The target was a methylated-DNA--protein-cysteine methyltransferase from Candidatus Saccharibacteria, a member of a family that repairs alkylated guanine in DNA. The binder was a nanobody, modelled against a site made up of a short loop, its flanking strands and neighbouring helices.

Target sequence: MTTIYTASYDSPLGLIHLAGDEQGLIGLWFKGQKYDQDLPPGFSLVVNDQLDVFQQANRWLDIYFSGREPGFTLALSMIGTDFQLEVWRALLGIPYGQLASYREIACRVGNPGALRATAHAISRNRISIIIPCHRVISSNYKLTGYAGGIERKRALLRLERSLDLIDD

Starting nanobody sequence: QVQLVESGGGLVQAGGSLRLSCAASGSVSSLAAMGWYRQAPGKQRELVAAILAGDITDYADSVKGRFTLSRDNAKNTVYLQMNSLKPEDTAVYYCNVIDGQQYWGQGTQVTVSS

All structures and effects described here were computed from a structural model, and remain plausible but untested predictions.

At the start, binder residues A33, L47, A50, L52 and I98 surrounded P12 in the target's loop, while framework residues Y37, R45 and W104 met target D10. CDR2 reached target A155 and R158, and CDR3 lay against target D62, F65 and S66. Each mutant was built from the current lead, the best design up to that point, and compared with it.

## Position 54 in CDR2

The first mutation was G to R at position 54, where the glycine had no steady contact with the target. The mutant was a far poorer predicted binder. The arginine hydrogen-bonded to the backbone of target L159 but lay against target R161, and the salt bridge from binder R45 to target D10 was lost. Repulsion between the adjacent positive charges probably contributed.

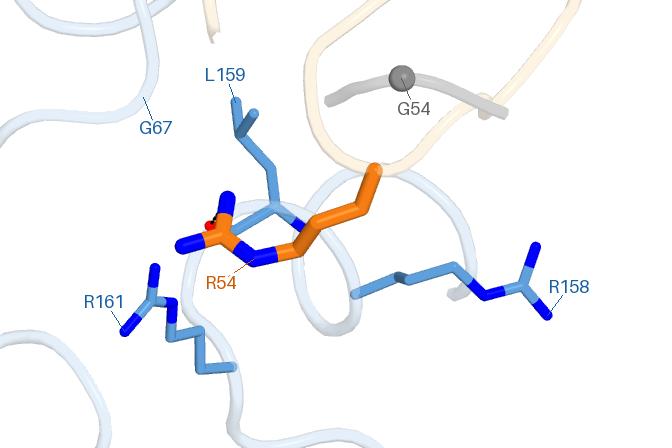
G to R at position 54, with the old residue in gray, the new side chain in orange and target G67, R158, L159 and R161 in blue. Here and below, any dashes link polar atoms that lie close in one sampled model; the description keeps to bonds found in a majority of the models.

## Positions 31 and 101

L to N at position 31 was paired with Q to R at position 101; the old residues only grazed target S66 and D62, respectively. Predicted affinity was higher, and this mutant became the current lead. The new side chains remained just as peripheral. Binder I56 gained contact with target L159, while binder D55 and Q102 lost their bonds to target R158 and Y9. These contacts did not clearly explain the gain, and neither mutation could be credited alone.

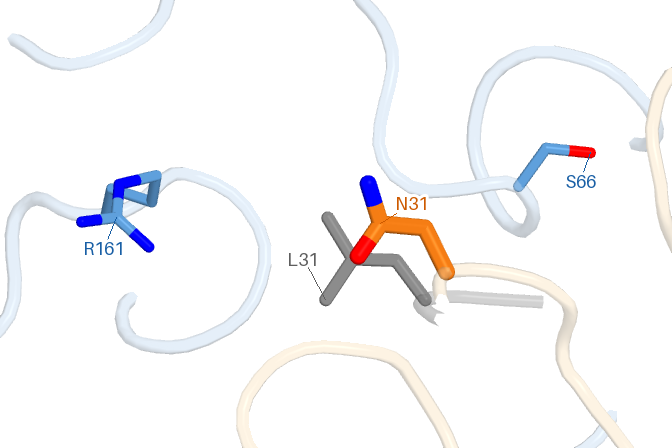
L to N at position 31, near target S66 and R161.

## Positions 52 and 99

This mutant combined L to Y at position 52 with D to E at position 99. The leucine had rested on target P12, L13 and F65, whereas the aspartate scarcely reached target S66. The pair was predicted to impair binding severely. The nanobody could not be placed reliably, so its new contacts were unknown. Tyrosine may have been too bulky for the leucine's niche, although its effect was not isolated.

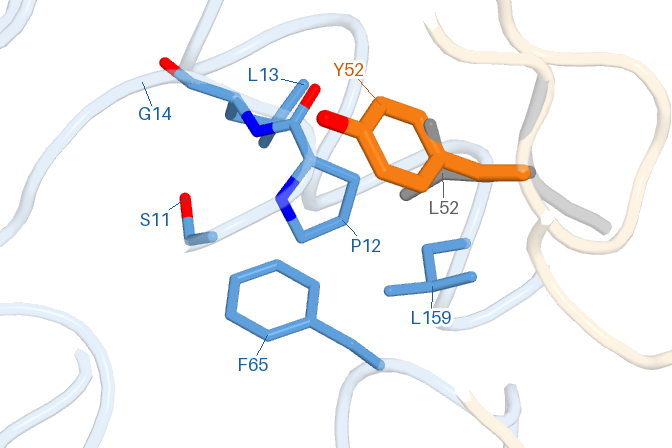
L to Y at position 52, overlaid on the lead's pose beside target P12, L13, F65 and L159.

## Position 53 in CDR2

A to L at position 53 enlarged a residue that just brushed target L159. A large predicted loss followed. The nanobody shifted, with L53 settling on target P12, L13 and F65, while binder Y37 lost contacts with target D10 and S11. The leucine seemingly competed for the patch that binder L52 already covered, pulling the framework out of place.

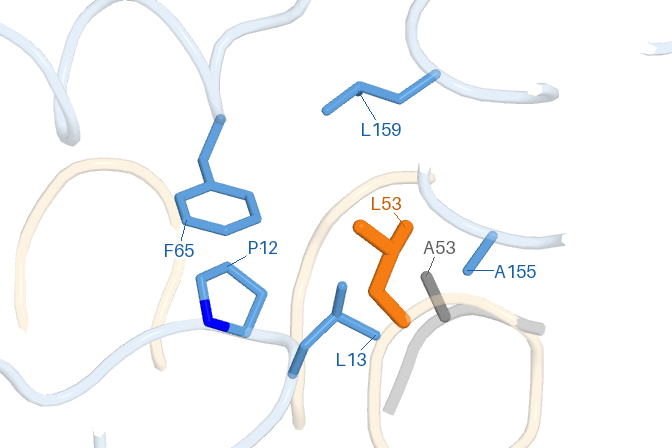
A to L at position 53 near target P12, L13 and F65, with the old binder overlaid on the new pose.

## Positions 53 and 101

A to R at position 53 came with R to T at position 101, replacing residues in marginal contact with target L159 and D62, respectively. Together they were predicted to destabilize the complex greatly. The pose moved, neither new residue held a steady contact, and binder I56 left target L159. As with leucine, a large residue at position 53 may have been hard to accommodate, though the threonine could also have contributed.

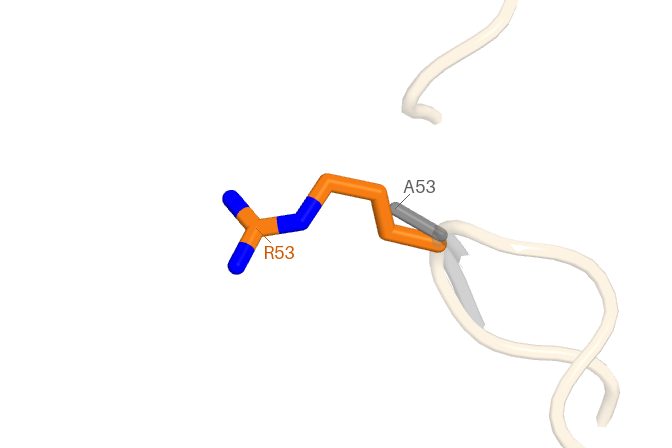
A to R at position 53, with the old binder overlaid on the new pose and no target residue near enough to draw.

## Positions 31 and 52

The mutations were N to T at position 31, on the fringe of target S66, and L to V at position 52, which covered target P12, L13 and F65. Predicted affinity was lower. The threonine hydrogen-bonded to the backbone of target S66, but the valine reached only P12. Reduced hydrophobic coverage plausibly outweighed the added bond.

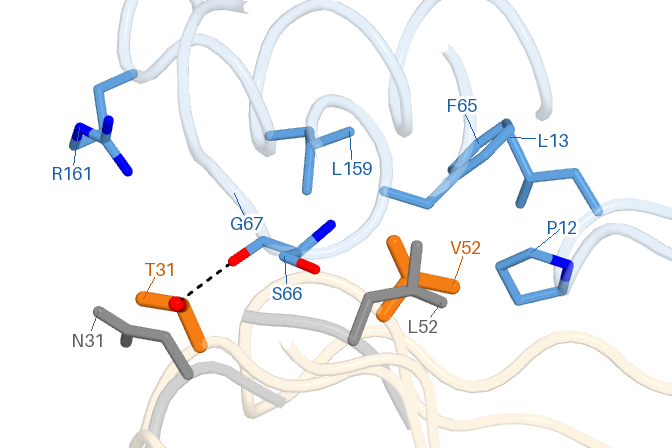
L to V at position 52 and N to T at position 31, with target P12, L13, F65 and S66.

## Position 33 in CDR1

A to V at position 33 altered a residue seated on target P12. This made a poorer predicted binder. The valine additionally reached target F65, but binder L52 lost that same partner, and binder L47 withdrew from target L13 and G14. The branched side chain appeared to gain its contact by crowding its neighbours.

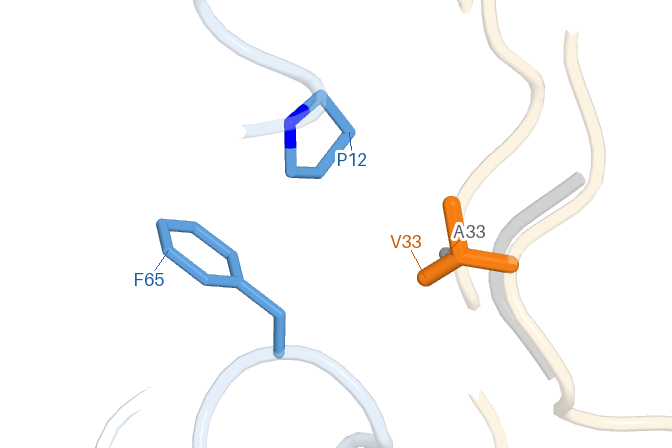
A to V at position 33, against target P12 and F65.

## Charged residues at 31 and 101

N to D at position 31 and R to K at position 101 replaced residues that lightly touched target S66 and D62. Predicted affinity was essentially unchanged, and the lead was retained. Both new residues stayed at the margin, which probably explained the tolerance. A salt bridge appeared between binder D99 and target R68 without evident net benefit.

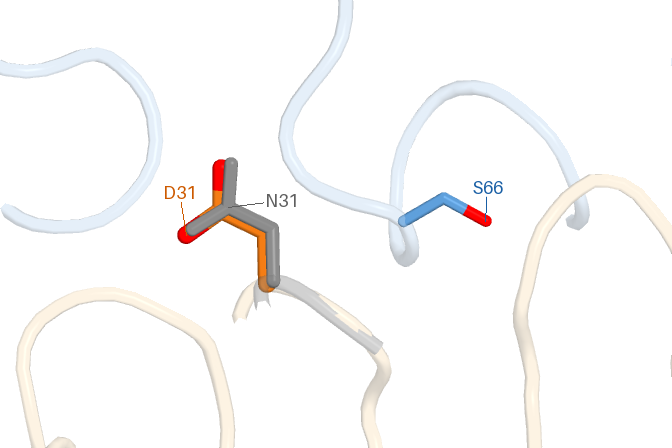
N to D at position 31, beside target S66.

## Arginine at position 52

L to R at position 52 put a charge where leucine had met target P12, L13 and F65. The predicted loss was large. In a shifted pose, the arginine hydrogen-bonded to the backbone of target F65 and lay along G67 and L159, close to the positive R161. Binder A33 and Y37 lost contacts around the target's loop. Removing a nonpolar anchor and bringing like charges together were both likely costs.

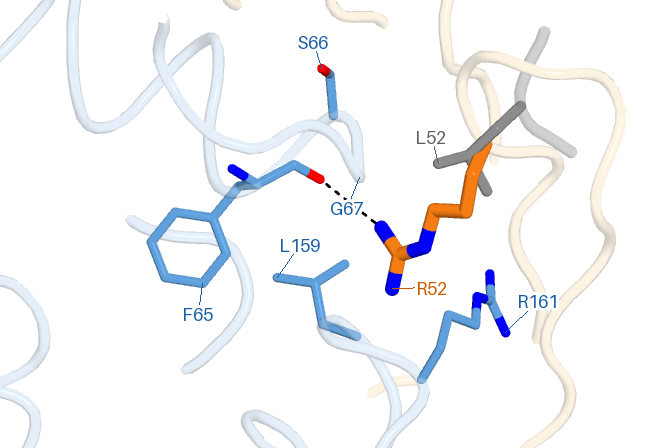
L to R at position 52 near target F65, G67, L159 and R161, with the old binder overlaid on the new pose.

## Phenylalanine at position 52

L to F at position 52 offered an aromatic ring to the same patch of target P12, L13 and F65. It was predicted to impair binding. The ring kept P12 and L13 but missed F65, and binder L47 and I98 both lost touch with target P12. Shape therefore seemed to matter here as well as hydrophobicity.

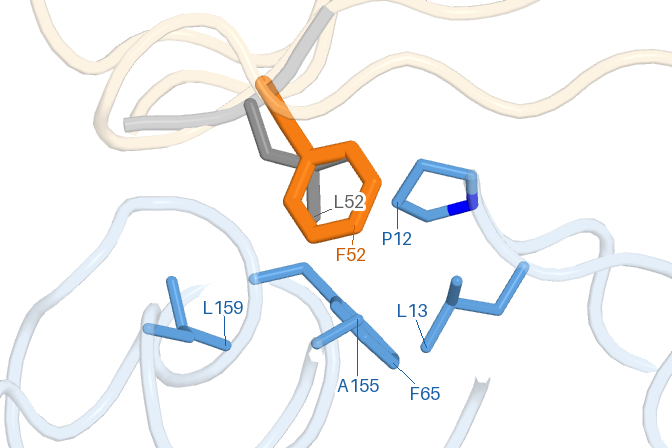
L to F at position 52, among target P12, L13, F65, A155 and L159.

## Position 58 in CDR2

D to F at position 58 replaced a carboxylate lying against target L13. The mutation was predicted to stabilize the complex, and it joined N31 and R101 in the current lead. The ring retained L13 and extended to target E151 and R152, while binder K64 formed a salt bridge with E151. Phenylalanine probably suited the leucine and the aliphatic stems of those charged residues better than a short, charged aspartate did.

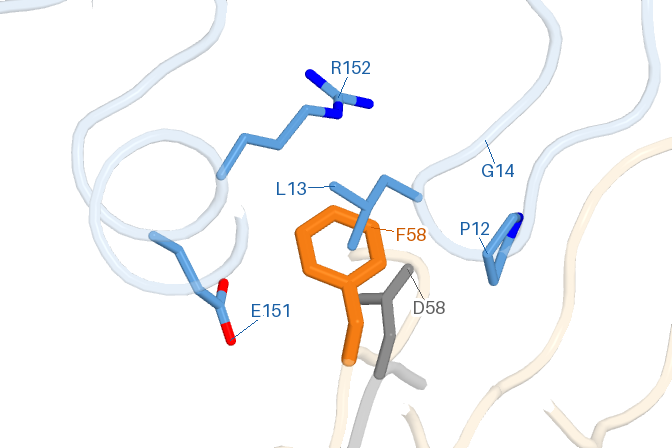
D to F at position 58, with target L13, E151 and R152.

## Positions 56 and 101

I to V at position 56 accompanied R to K at position 101. The isoleucine had leaned on target A155 and R158, and the arginine had skimmed target D62. The mutant was a comparable predicted binder and was not carried forward. Both replacements preserved those contacts, suggesting that isoleucine's extra carbon was dispensable.

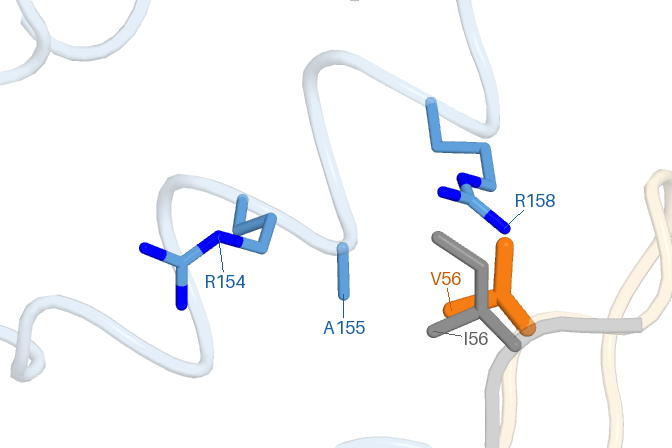
I to V at position 56, beside target R154, A155 and R158.

## Positions 50 and 102

A to Y at position 50 was combined with Q to K at position 102. The alanine had touched target P12, and the glutamine had hydrogen-bonded to target Y9 and the D10 backbone. There was no appreciable predicted gain or loss, so the lead stood. Tyrosine kept the P12 contact, although binder A33 lost its own. Lysine lay against target Y9, retained the D10 bond and made a backbone hydrogen bond to target D62. These exchanges may have balanced out.

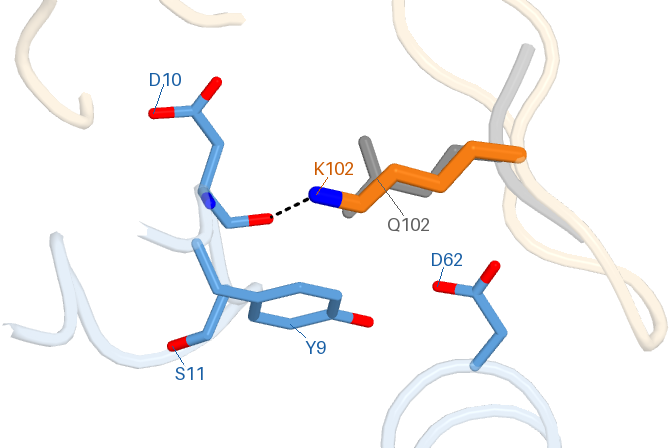
Q to K at position 102, with target Y9, D10, S11 and D62.

## Positions 52 and 100

This mutant carried L to I at position 52 and G to R at position 100. In the current lead, the leucine contacted target P12, F65 and L159, and the glycine's backbone hydrogen-bonded to target S66. The combination was predicted to destabilize the complex. Isoleucine gained target L13 and A155 but lost F65, while arginine kept the backbone bond and pressed against target R68. Altered packing, charge repulsion or both could have been responsible.

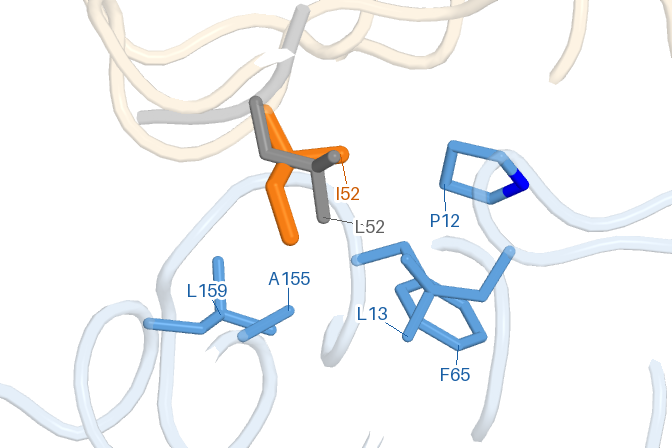
L to I at position 52, among target P12, L13, F65, A155 and L159.

## Positions 33 and 100

A to I at position 33 and G to A at position 100 enlarged residues that met target P12 and S66, respectively. Predicted affinity was much lower. The alanine preserved the backbone bond to S66. The isoleucine touched target P12 and F65, and binder L52 lost both. The resemblance to the valine mutant suggested crowding at position 33, although a cost from the alanine could not be excluded.

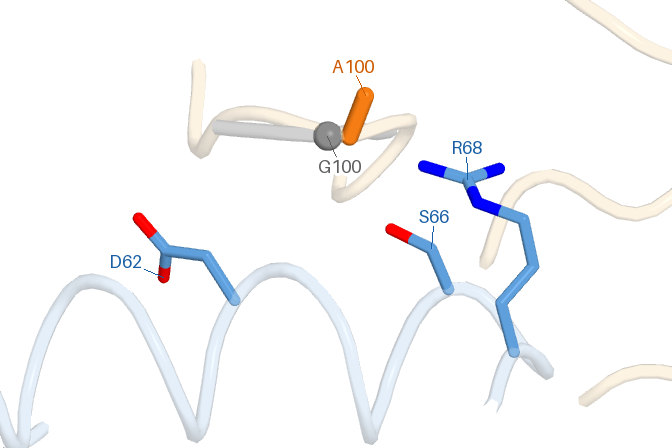
G to A at position 100, near target D62, S66 and R68.

## Threonine at position 54

G to T at position 54 changed a residue whose backbone, in the current lead, hydrogen-bonded to target R158. Predicted binding stayed about the same, and the glycine was kept. Threonine made no lasting target contact, implying that the bond mattered little and that the earlier loss with arginine reflected its charge or length more than a need for glycine.

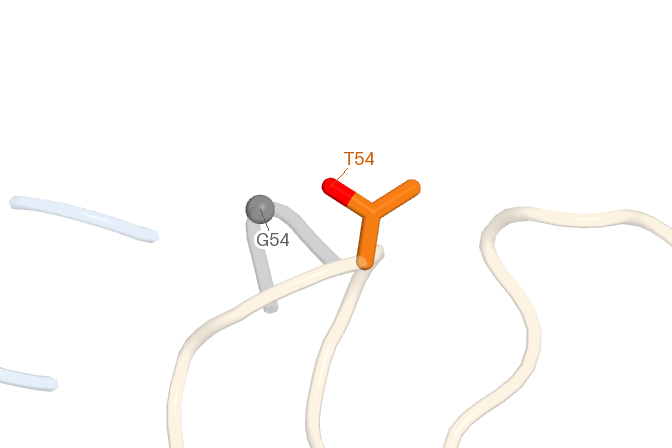
G to T at position 54, with the old binder overlaid on the new pose and no target residue near enough to draw.

## Positions 50 and 58

A to Y at position 50, over target P12, was paired with F to A at position 58, where the ring spanned target L13, E151 and R152. The result was a much poorer predicted binder. Tyrosine still met P12, but alanine hardly reached the loop, and the salt bridge from binder K64 to target E151 disappeared. Because the tyrosine had been tolerated alongside K102, removal of the phenylalanine was the likelier cause.

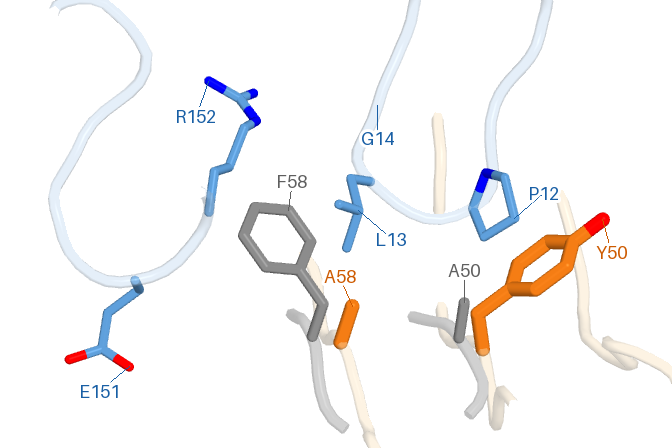
F to A at position 58 and A to Y at position 50, with target P12, L13, E151 and R152.

## The resulting design

The best design overall carried L to N at position 31, D to F at position 58 and Q to R at position 101. It was a better predicted binder than the starting nanobody, with a confidently modelled interface.

Final sequence: QVQLVESGGGLVQAGGSLRLSCAASGSVSSNAAMGWYRQAPGKQRELVAAILAGDITFYADSVKGRFTLSRDNAKNTVYLQMNSLKPEDTAVYYCNVIDGRQYWGQGTQVTVSS

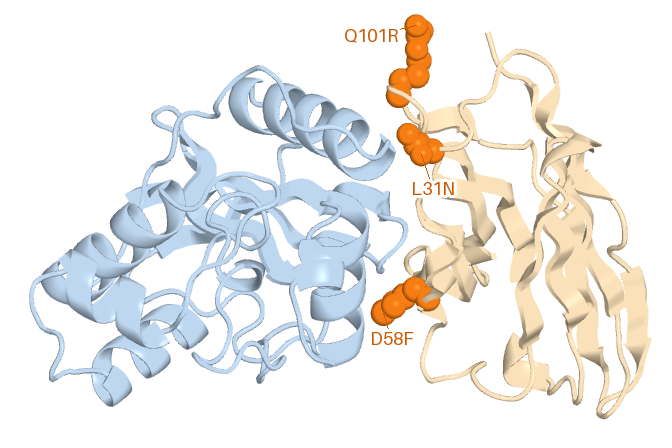
The whole final complex, with the target in pale blue, the binder in pale orange and the mutated side chains as orange spheres.

The predictions favored a closely fitted, nonpolar surface around target P12, L13 and F65, supplied by binder A33, L47, A50, L52 and I98. Leucine was preferred at position 52, and alanine at 33 and 53. The only gain traceable to a single mutation came from phenylalanine at position 58, which linked the target's loop to the helix bearing E151 and R152. Around this core, binder Y37, R45, Q102 and W104 held the strand containing target D10, binder G100 bonded to target S66, and binder K64 paired with target E151, although the framework residues were never varied.

Binder positions 31 and 101 accepted asparagine or aspartate and arginine or lysine in the pairs tested. Valine at 56, threonine at 54, and tyrosine at 50 together with lysine at 102 were also tolerated. The predictions argued against added bulk at 33 or 53, a change of shape or charge at 52, a small residue at 58, and positive side chains close to target R161 or, less certainly, R68.